Scientist: What surface of the target does this binder cover?

Colleague: An exposed strand near the N-terminus and the helix beside it, on a RusA family crossover junction endodeoxyribonuclease from Polycladomyces. The structures and binding effects here are plausible, but all are computed, not measured.

Scientist: The target's sequence is MNRFTFTVAGRCVPAPRMTYRGKRSPKVLRYMSYRHDVAWAAKAAKVPRFDGPVAVKMDIYLLKYGKEGDIDNMQKIILDALNGIAWSDDRQVAEIHARKHYVTTPQKEQVQVTVTKYTPEKEVATG

The 72-residue starting minibinder is QDEEYEAIVMRVDGVVLLLRRVSGNKWTVDLEAERDVNERTLRRIVRRVKDQFGRIDVRRVSDNQLEIDLLQ

A model of the two together, with the target as the first chain:
Amino acid sequence: MNRFTFTVAGRCVPAPRMTYRGKRSPKVLRYMSYRHDVAWAAKAAKVPRFDGPVAVKMDIYLLKYGKEGDIDNMQKIILDALNGIAWSDDRQVAEIHARKHYVTTPQKEQVQVTVTKYTPEKEVATG
Amino acid sequence: QDEEYEAIVMRVDGVVLLLRRVSGNKWTVDLEAERDVNERTLRRIVRRVKDQFGRIDVRRVSDNQLEIDLLQ
């Protein structure tokens, strides 16, 4: 089974609320840049477009400093960036595993993502 | 056969670094910049890569590419 791992250095950027100023606000620009970097890292790791079910593992490294987003908001940004790269339909994502890690220096903030084919457990029929 | 693909994206002074593992302890770094990378920026890039991997040997193989050997 092929394993594709990529890392995006820097703090995970949460999606901002849509504002009256639209896509020109500094928050929206930071979000779009981060999302682009996730996509770029996936392409650099040669993540294919999977035909079937996909498993995604996310290790999110943050300074324990100031406000941090919920883990589901962080995983959503990563999954959104991979849509159209690793899969064509969100329903292909059959397994998600996400974990926060706390680090002590800004240089260690990062997101590490592993993408593989999902192989389900063998089913046992019971009548 | 099982294969492992690995890459890292990072930014230093407006330069995007695309780090790709070629084999075992060998990596390449592609530098994406709008202008030539000066000596100061290159030193910061090498420092940042050392922060990522620890001990490394670094070679510049072209204006926009480095090769890295991880040392153990």

How do they meet?

Colleague: The binder's first strand pairs with the target's, from Arg3 to Ala9, and its sheet lies over the target helix bearing Asp37, Trp40 and Ala44.

Scientist: Start with the binder substitutions Asp2His, Ile8Val and Glu32Asp. The original loop residue 2 hydrogen-bonds to target Met1, while strand residues 8 and 32 touch target Thr7 and Trp40. Is predicted binding tighter or looser?

Colleague: Neither; it is about the same. All three keep their neighbours. His2 loses the hydrogen bond, but binder Gln52 gains one to target Gln110. The starting design remains the incumbent, our best so far.

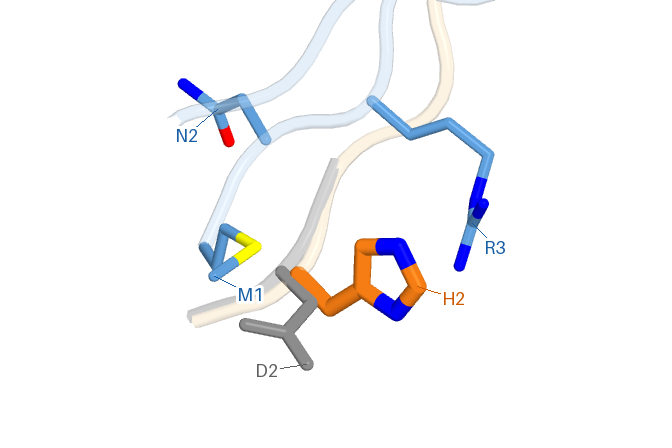
Asp2His beside target Met1, Asn2 and Arg3, with the old side chain gray, the new one orange and target residues blue. Each close-up shows one of several predicted models, with close polar atoms joined by dashes; some don't hold up in repeat predictions, and the text doesn't count them.

Scientist: Next come Glu3Lys, Glu32Tyr and Asp36Pro. Glu3 bonds through its backbone to target Asn2 and Arg3, Glu32 meets target Trp40, and Asp36 sits in a loop without lasting target contact. Does this mutant bind more tightly?

Colleague: Yes, in the prediction, and it becomes the incumbent. The contacts are unchanged. Tyrosine may suit the tryptophan's ring better, or proline may stiffen the loop, but no substitution can be credited alone.

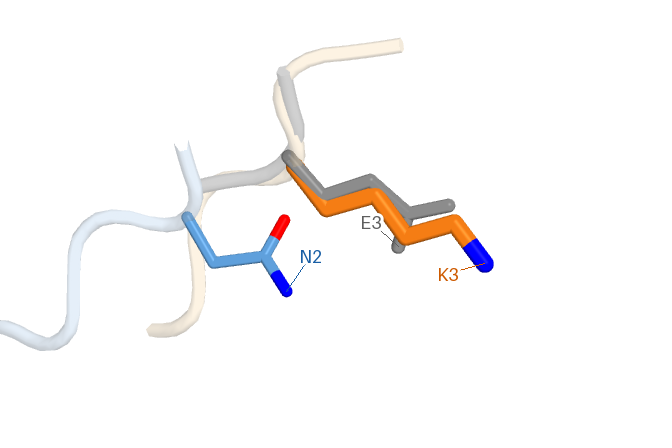
Glu3Lys near target Asn2.

Scientist: Arg11Glu replaces a first-strand residue that forms a salt bridge with target Asp37 and a hydrogen bond with target Ser33. True or false: it would outperform the incumbent.

Colleague: False, it is predicted to do far worse. Both interactions vanish, and the glutamate probably repels the target's aspartate.

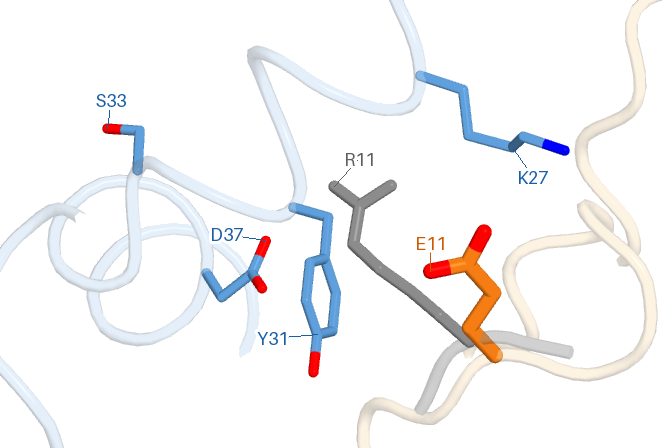
Arg11Glu with target Lys27, Tyr31, Ser33 and Asp37.

Scientist: On the second strand, Leu18 rests against target Trp40 and Ala44. Will the target be bound less tightly after Leu18Ile?

Colleague: No, more tightly by prediction, so we keep it. Ile18 touches only the tryptophan, so added contact is not the explanation. Perhaps its shape fits better, or its preference for strands steadies the sheet.

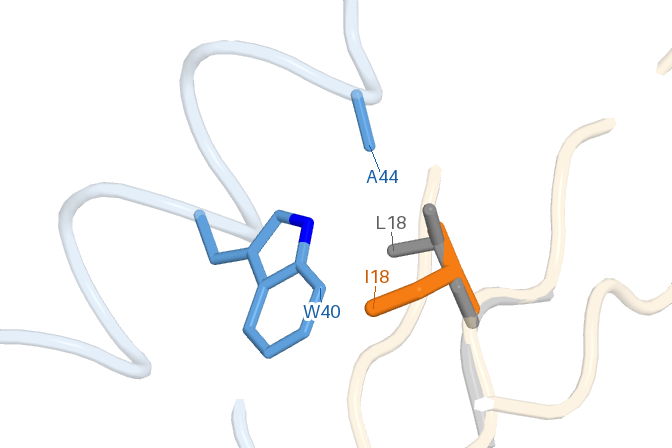
Leu18Ile beside target Trp40 and Ala44.

Scientist: Take Lys3Ser, Val16Pro and Tyr32Lys. Lys3 pairs with the start of the target strand; Val16 and Tyr32 lie against target Trp40. Tighter or looser?

Colleague: Looser, the prediction says, although the contacts persist. Proline lacks a backbone NH and may disturb the second strand, and the aromatic ring at binder position 32 is gone too.

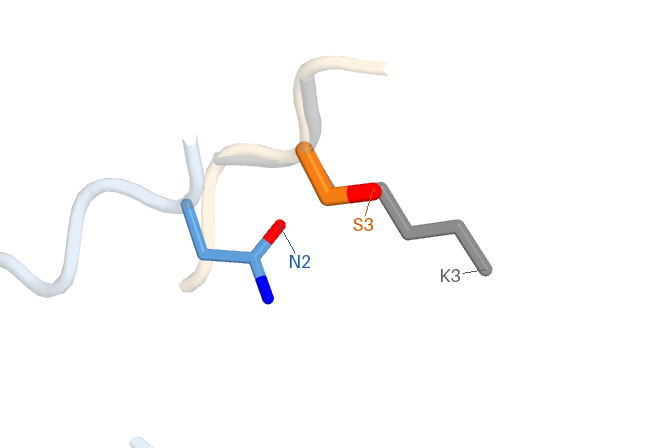
Lys3Ser near target Asn2.

Scientist: Do Asp2Trp, Ile18Val and Tyr32Arg tighten binding? Asp2 holds target Met1, and the other two touch target Trp40.

Colleague: No; computed binding is weaker. Trp2 lies against target Met1 and Arg3 without the aspartate's hydrogen bond, and the neighbouring backbone bonds rearrange. Val18 and Arg32 still reach the tryptophan, but may offer it less nonpolar surface.

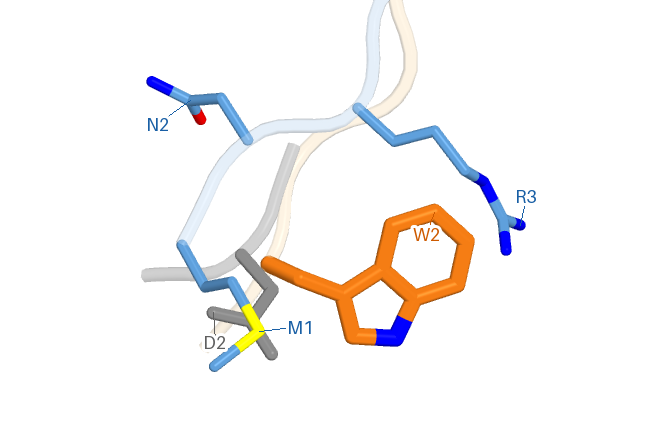
Asp2Trp with target Met1, Asn2 and Arg3.

Scientist: Lys3Arg, Glu4Lys and Glu6Tyr all fall in the pairing strand. Lys3 bonds to target Asn2 and Arg3, Glu4 leans on that arginine, and Glu6 grazes target Thr5 and Ala45. True or false: this beats the incumbent.

Colleague: False, it is expected to underperform. The backbone bonds at position 3 survive and Tyr6 settles against target Thr5, but Lys4 hardly reaches target Arg3. Like charges may be repelling there.

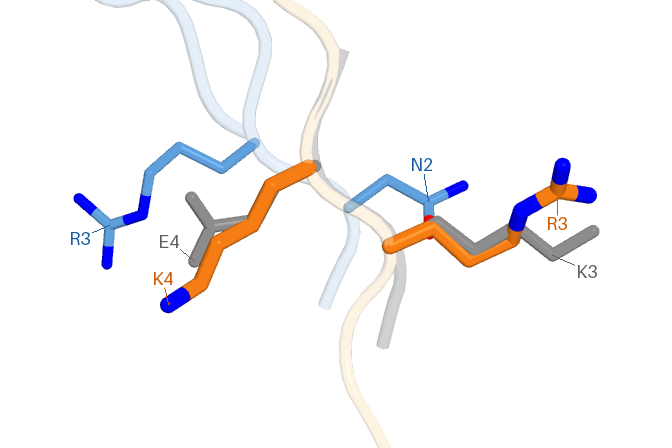
Lys3Arg and Glu4Lys beside target Asn2 and Arg3.

Scientist: Is binding looser after Gln1Met, Tyr5Val and Ile8Leu? Gln1 brushes target Asn2, and Ile8 touches target Thr7. Tyr5 pairs with the target strand and nestles against its Asn2, Phe4 and Lys46.

Colleague: Yes, it is modelled as looser. Leu8 keeps its contact, but Val5 loses the tyrosine's packing and backbone bonds, and the binder's tip releases target Met1. I suspect the missing ring, though three things changed.

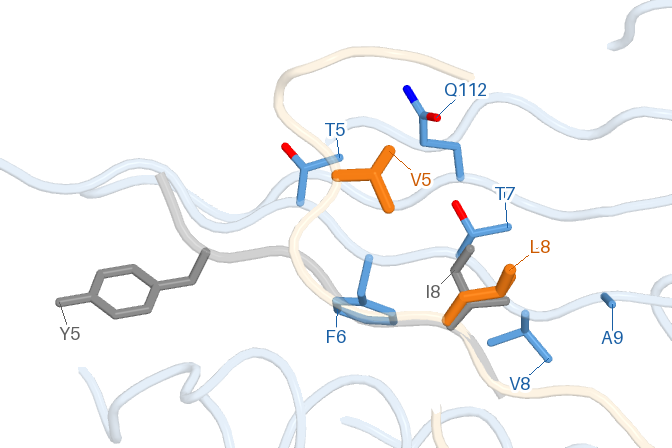
Tyr5Val and Ile8Leu, with the old binder laid onto the new pose, near target residues Thr5 to Ala9 and Gln112.

Scientist: Ala7 pairs with target Thr5 and Thr7 and faces Ala44 and Ala45 on the target helix. Does Ala7Leu bind more tightly or more loosely?

Colleague: Far more loosely, in the model. Leucine also reaches target Ala41, but the binder shifts, losing its hold on target Met1 and the backbone bond from position 7 to target Thr5. The space seems too small for leucine.

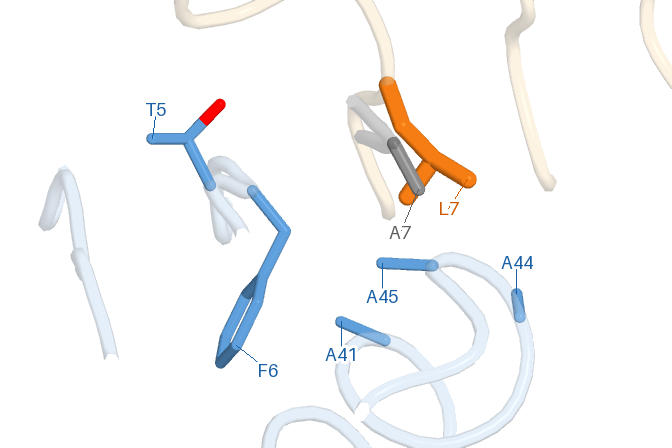
Ala7Leu with target Thr5, Phe6, Ala41, Ala44 and Ala45.

Scientist: Ile8 touches only target Thr7. Does Ile8Thr bind more tightly?

Colleague: No, predicted binding is essentially unchanged. Threonine keeps the contact and is similarly branched, suggesting this spot need not be strongly hydrophobic.

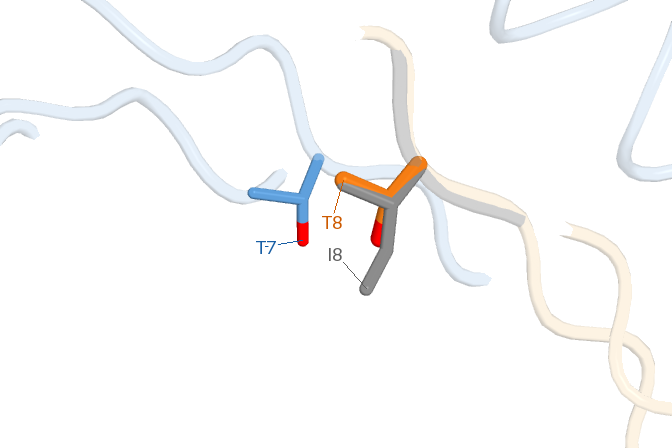
Ile8Thr beside target Thr7.

Scientist: Now Glu4Asp, Glu6Asn and Val9Phe. The glutamates lie along the target strand, by Arg3 and Thr5. Val9 pairs with that strand and touches target Asp37, Trp40 and Ala41. True or false: the mutant outperforms the incumbent.

Colleague: False, the predictions tie. Phe9 adds target Val8 to its contacts and Asn6 meets target Thr5, while Asp4 draws back from target Arg3. A ring apparently fits at position 9, though gains and losses may cancel.

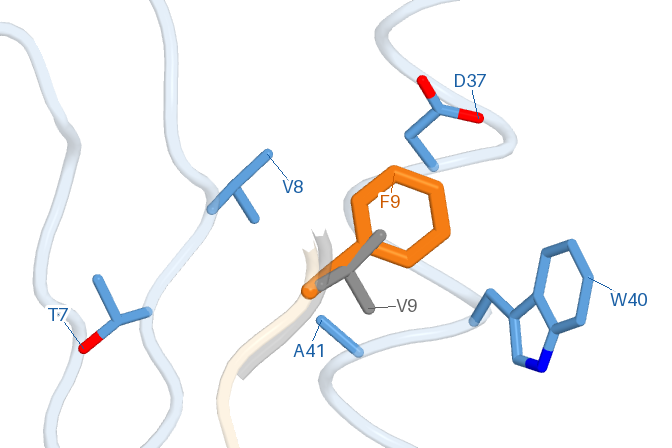
Val9Phe among target Thr7, Val8, Asp37, Trp40 and Ala41.

Scientist: With that same valine against the target helix, will binding be less tight after Val9Asp?

Colleague: Yes, predicted binding is far weaker, and no reliable bound arrangement emerges. Burying an acid beside target Trp40 and Asp37 is probably costly.

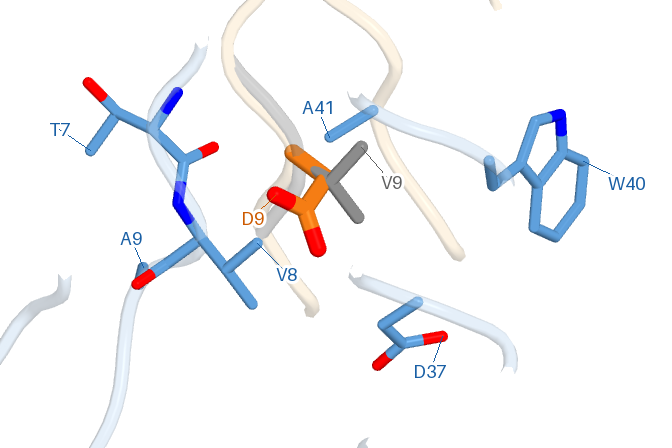
Val9Asp laid onto the earlier design's pose, near target Thr7, Val8, Ala9, Asp37, Trp40 and Ala41.

Scientist: Consider Arg20Val, Lys26Arg and Ile68Val. Second-strand Arg20 touches target Ala44; the others have no persistent target contact. Tighter or looser?

Colleague: Neither, as computed. Val20 only skims the alanine and the others still make no contact, so the arginine's packing seems dispensable.

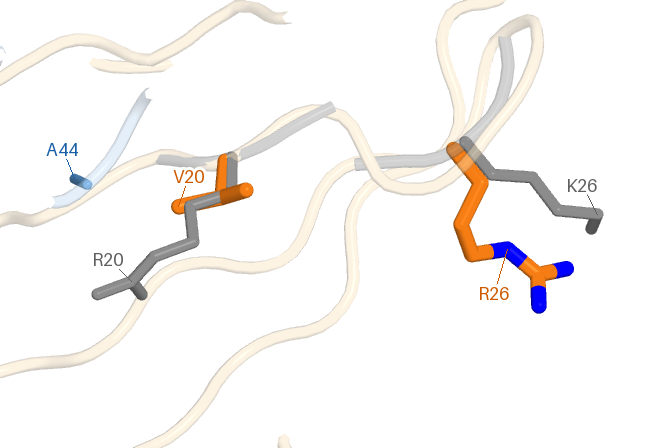
Arg20Val and Lys26Arg, with target Ala44.

Scientist: Lys3 has backbone bonds to target Asn2 and Arg3. Does Lys3Asp tighten binding?

Colleague: No; the model has it weaker. The bond to target Asn2 goes. The original glutamate kept that bond, so charge alone seems an incomplete explanation; aspartate's poor fit to strands may contribute.

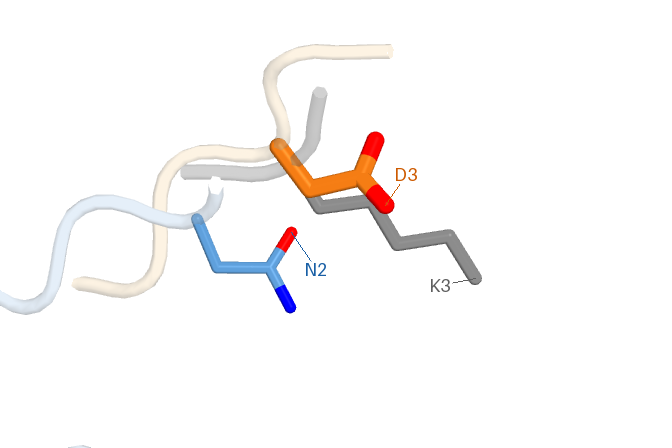
Lys3Asp near target Asn2.

Scientist: Back to Val9, against target Asp37, Trp40 and Ala41. True or false: Val9Leu would outperform the incumbent.

Colleague: True, by prediction, and it takes over. Leu9 keeps the strand pairing and the first two contacts, while binder Arg20 gains a hydrogen bond to the backbone of target Ala44. The longer nonpolar side chain may fit the tryptophan better.

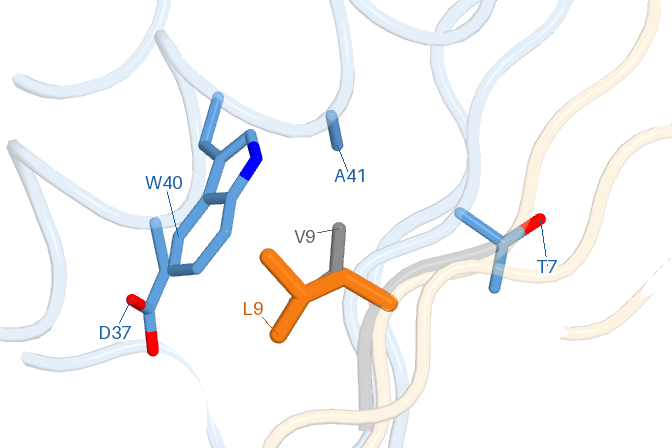
Val9Leu with target Thr7, Asp37, Trp40 and Ala41.

Scientist: Will Arg44His, Gln52Phe and Ile68Val loosen binding? Of the old residues, only Gln52, on the binder's helix, even grazes the target, at Gln110.

Colleague: No, it is predicted to be equally tight. Phe52 rests on target Thr7 and Gln110, and binder Arg48 bonds to the backbone of target Gln107. These contacts may be too peripheral to matter much.

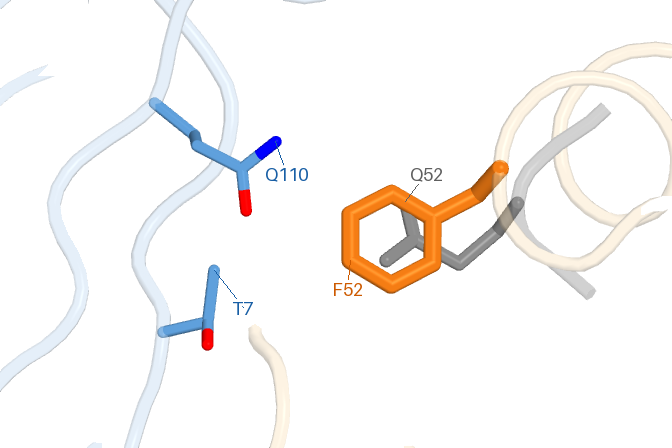
Gln52Phe beside target Thr7 and Gln110.

Scientist: Take Asp2Glu, Arg20Gln and Tyr32Phe. Asp2 and Arg20 bond to the backbone of target Met1 and Ala44 respectively, and Tyr32 touches target Trp40. Tighter or looser?

Colleague: Neither; expected binding is about level. Glu2 trades its contacts for a salt bridge with target Arg3, while Gln20 and Phe32 preserve theirs. The tyrosine's hydroxyl appears unnecessary.

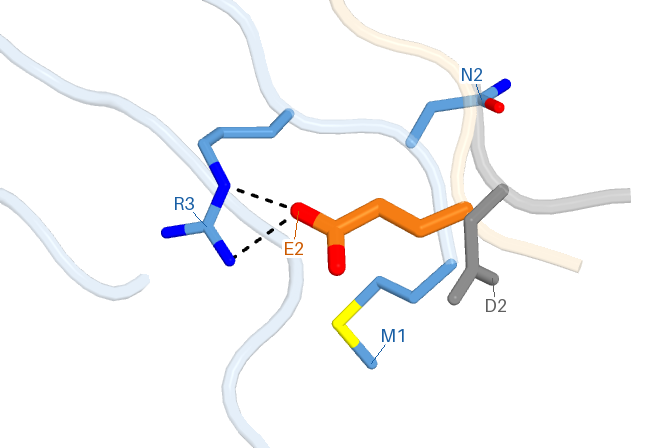
Asp2Glu with target Met1, Asn2 and Arg3.

Scientist: Arg11 forms its salt bridge with target Asp37. Does Arg11Tyr bind more tightly?

Colleague: No; it is predicted to be far weaker, with no dependable placement on the target. Neutral tyrosine fails as glutamate did, suggesting that the salt bridge itself matters.

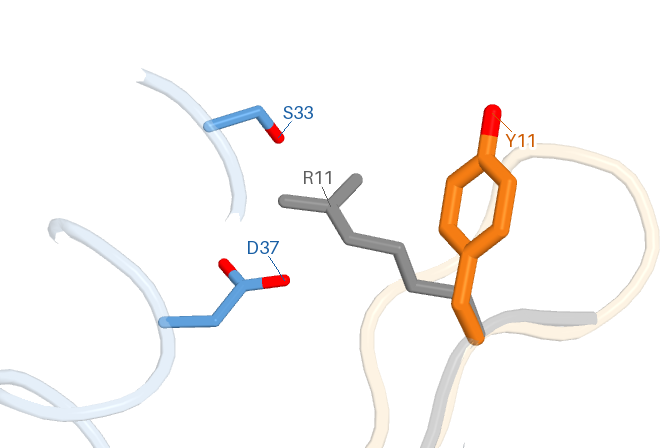
Arg11Tyr laid onto the earlier design's pose, near target Ser33 and Asp37.

Scientist: Now Tyr5Leu, Glu6Lys and Leu9Ile. Tyr5 sits among target Asn2, Phe4 and Lys46, Glu6 brushes target Thr5 and Ala45, and Leu9 meets target Asp37 and Trp40. True or false: this beats the incumbent.

Colleague: False, it should underperform, by prediction. Ile9 adds contacts with target Val8 and Ala41, but Leu5 moves to target Thr5 and Phe6, and Lys6 takes over pairing with that threonine. Earlier backbone bonds disappear. Again the strand slips in a mutant lacking Tyr5, though that substitution is not isolated.

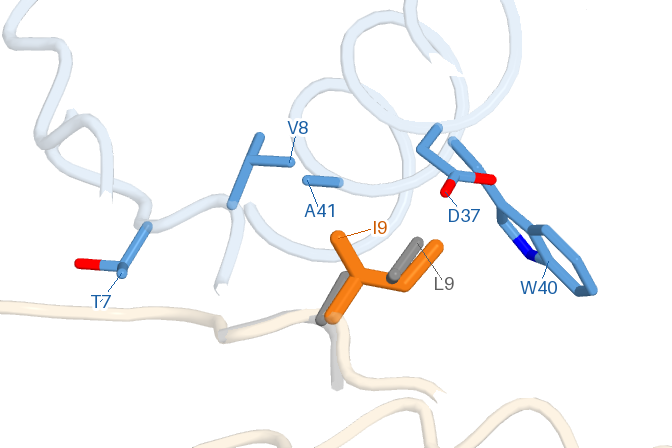
Leu9Ile among target Thr7, Val8, Asp37, Trp40 and Ala41.

Scientist: Which design is best overall?

Colleague: The one carrying Glu3Lys, Val9Leu, Leu18Ile, Glu32Tyr and Asp36Pro. It is predicted to bind far better than the start, with a confidently modelled interface. Its sequence is QDKEYEAILMRVDGVVLILRRVSGNKWTVDLYAERPVNERTLRRIVRRVKDQFGRIDVRRVSDNQLEIDLLQ

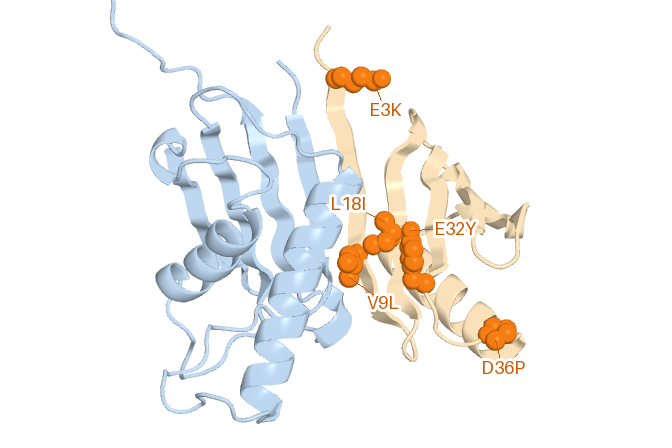
The final complex, with the target pale blue, the binder pale orange and side chains that differ from the start as orange spheres.

Scientist: What does this target want from a binder?

Colleague: The predictions favor a strand paired along its exposed edge, with a small residue at binder position 7 facing the helix alanines, leucine at 9 against target Trp40, and arginine at 11 for target Asp37. Isoleucine at binder position 18 also suits that tryptophan. Less certainly, they favor tyrosine at 5, valine at 16 and an aromatic ring at 32, while binder positions 8, 20 and 52 look tolerant. They disfavor bulk at 7, aspartate at 3 or 9, and losing the positive charge at 11.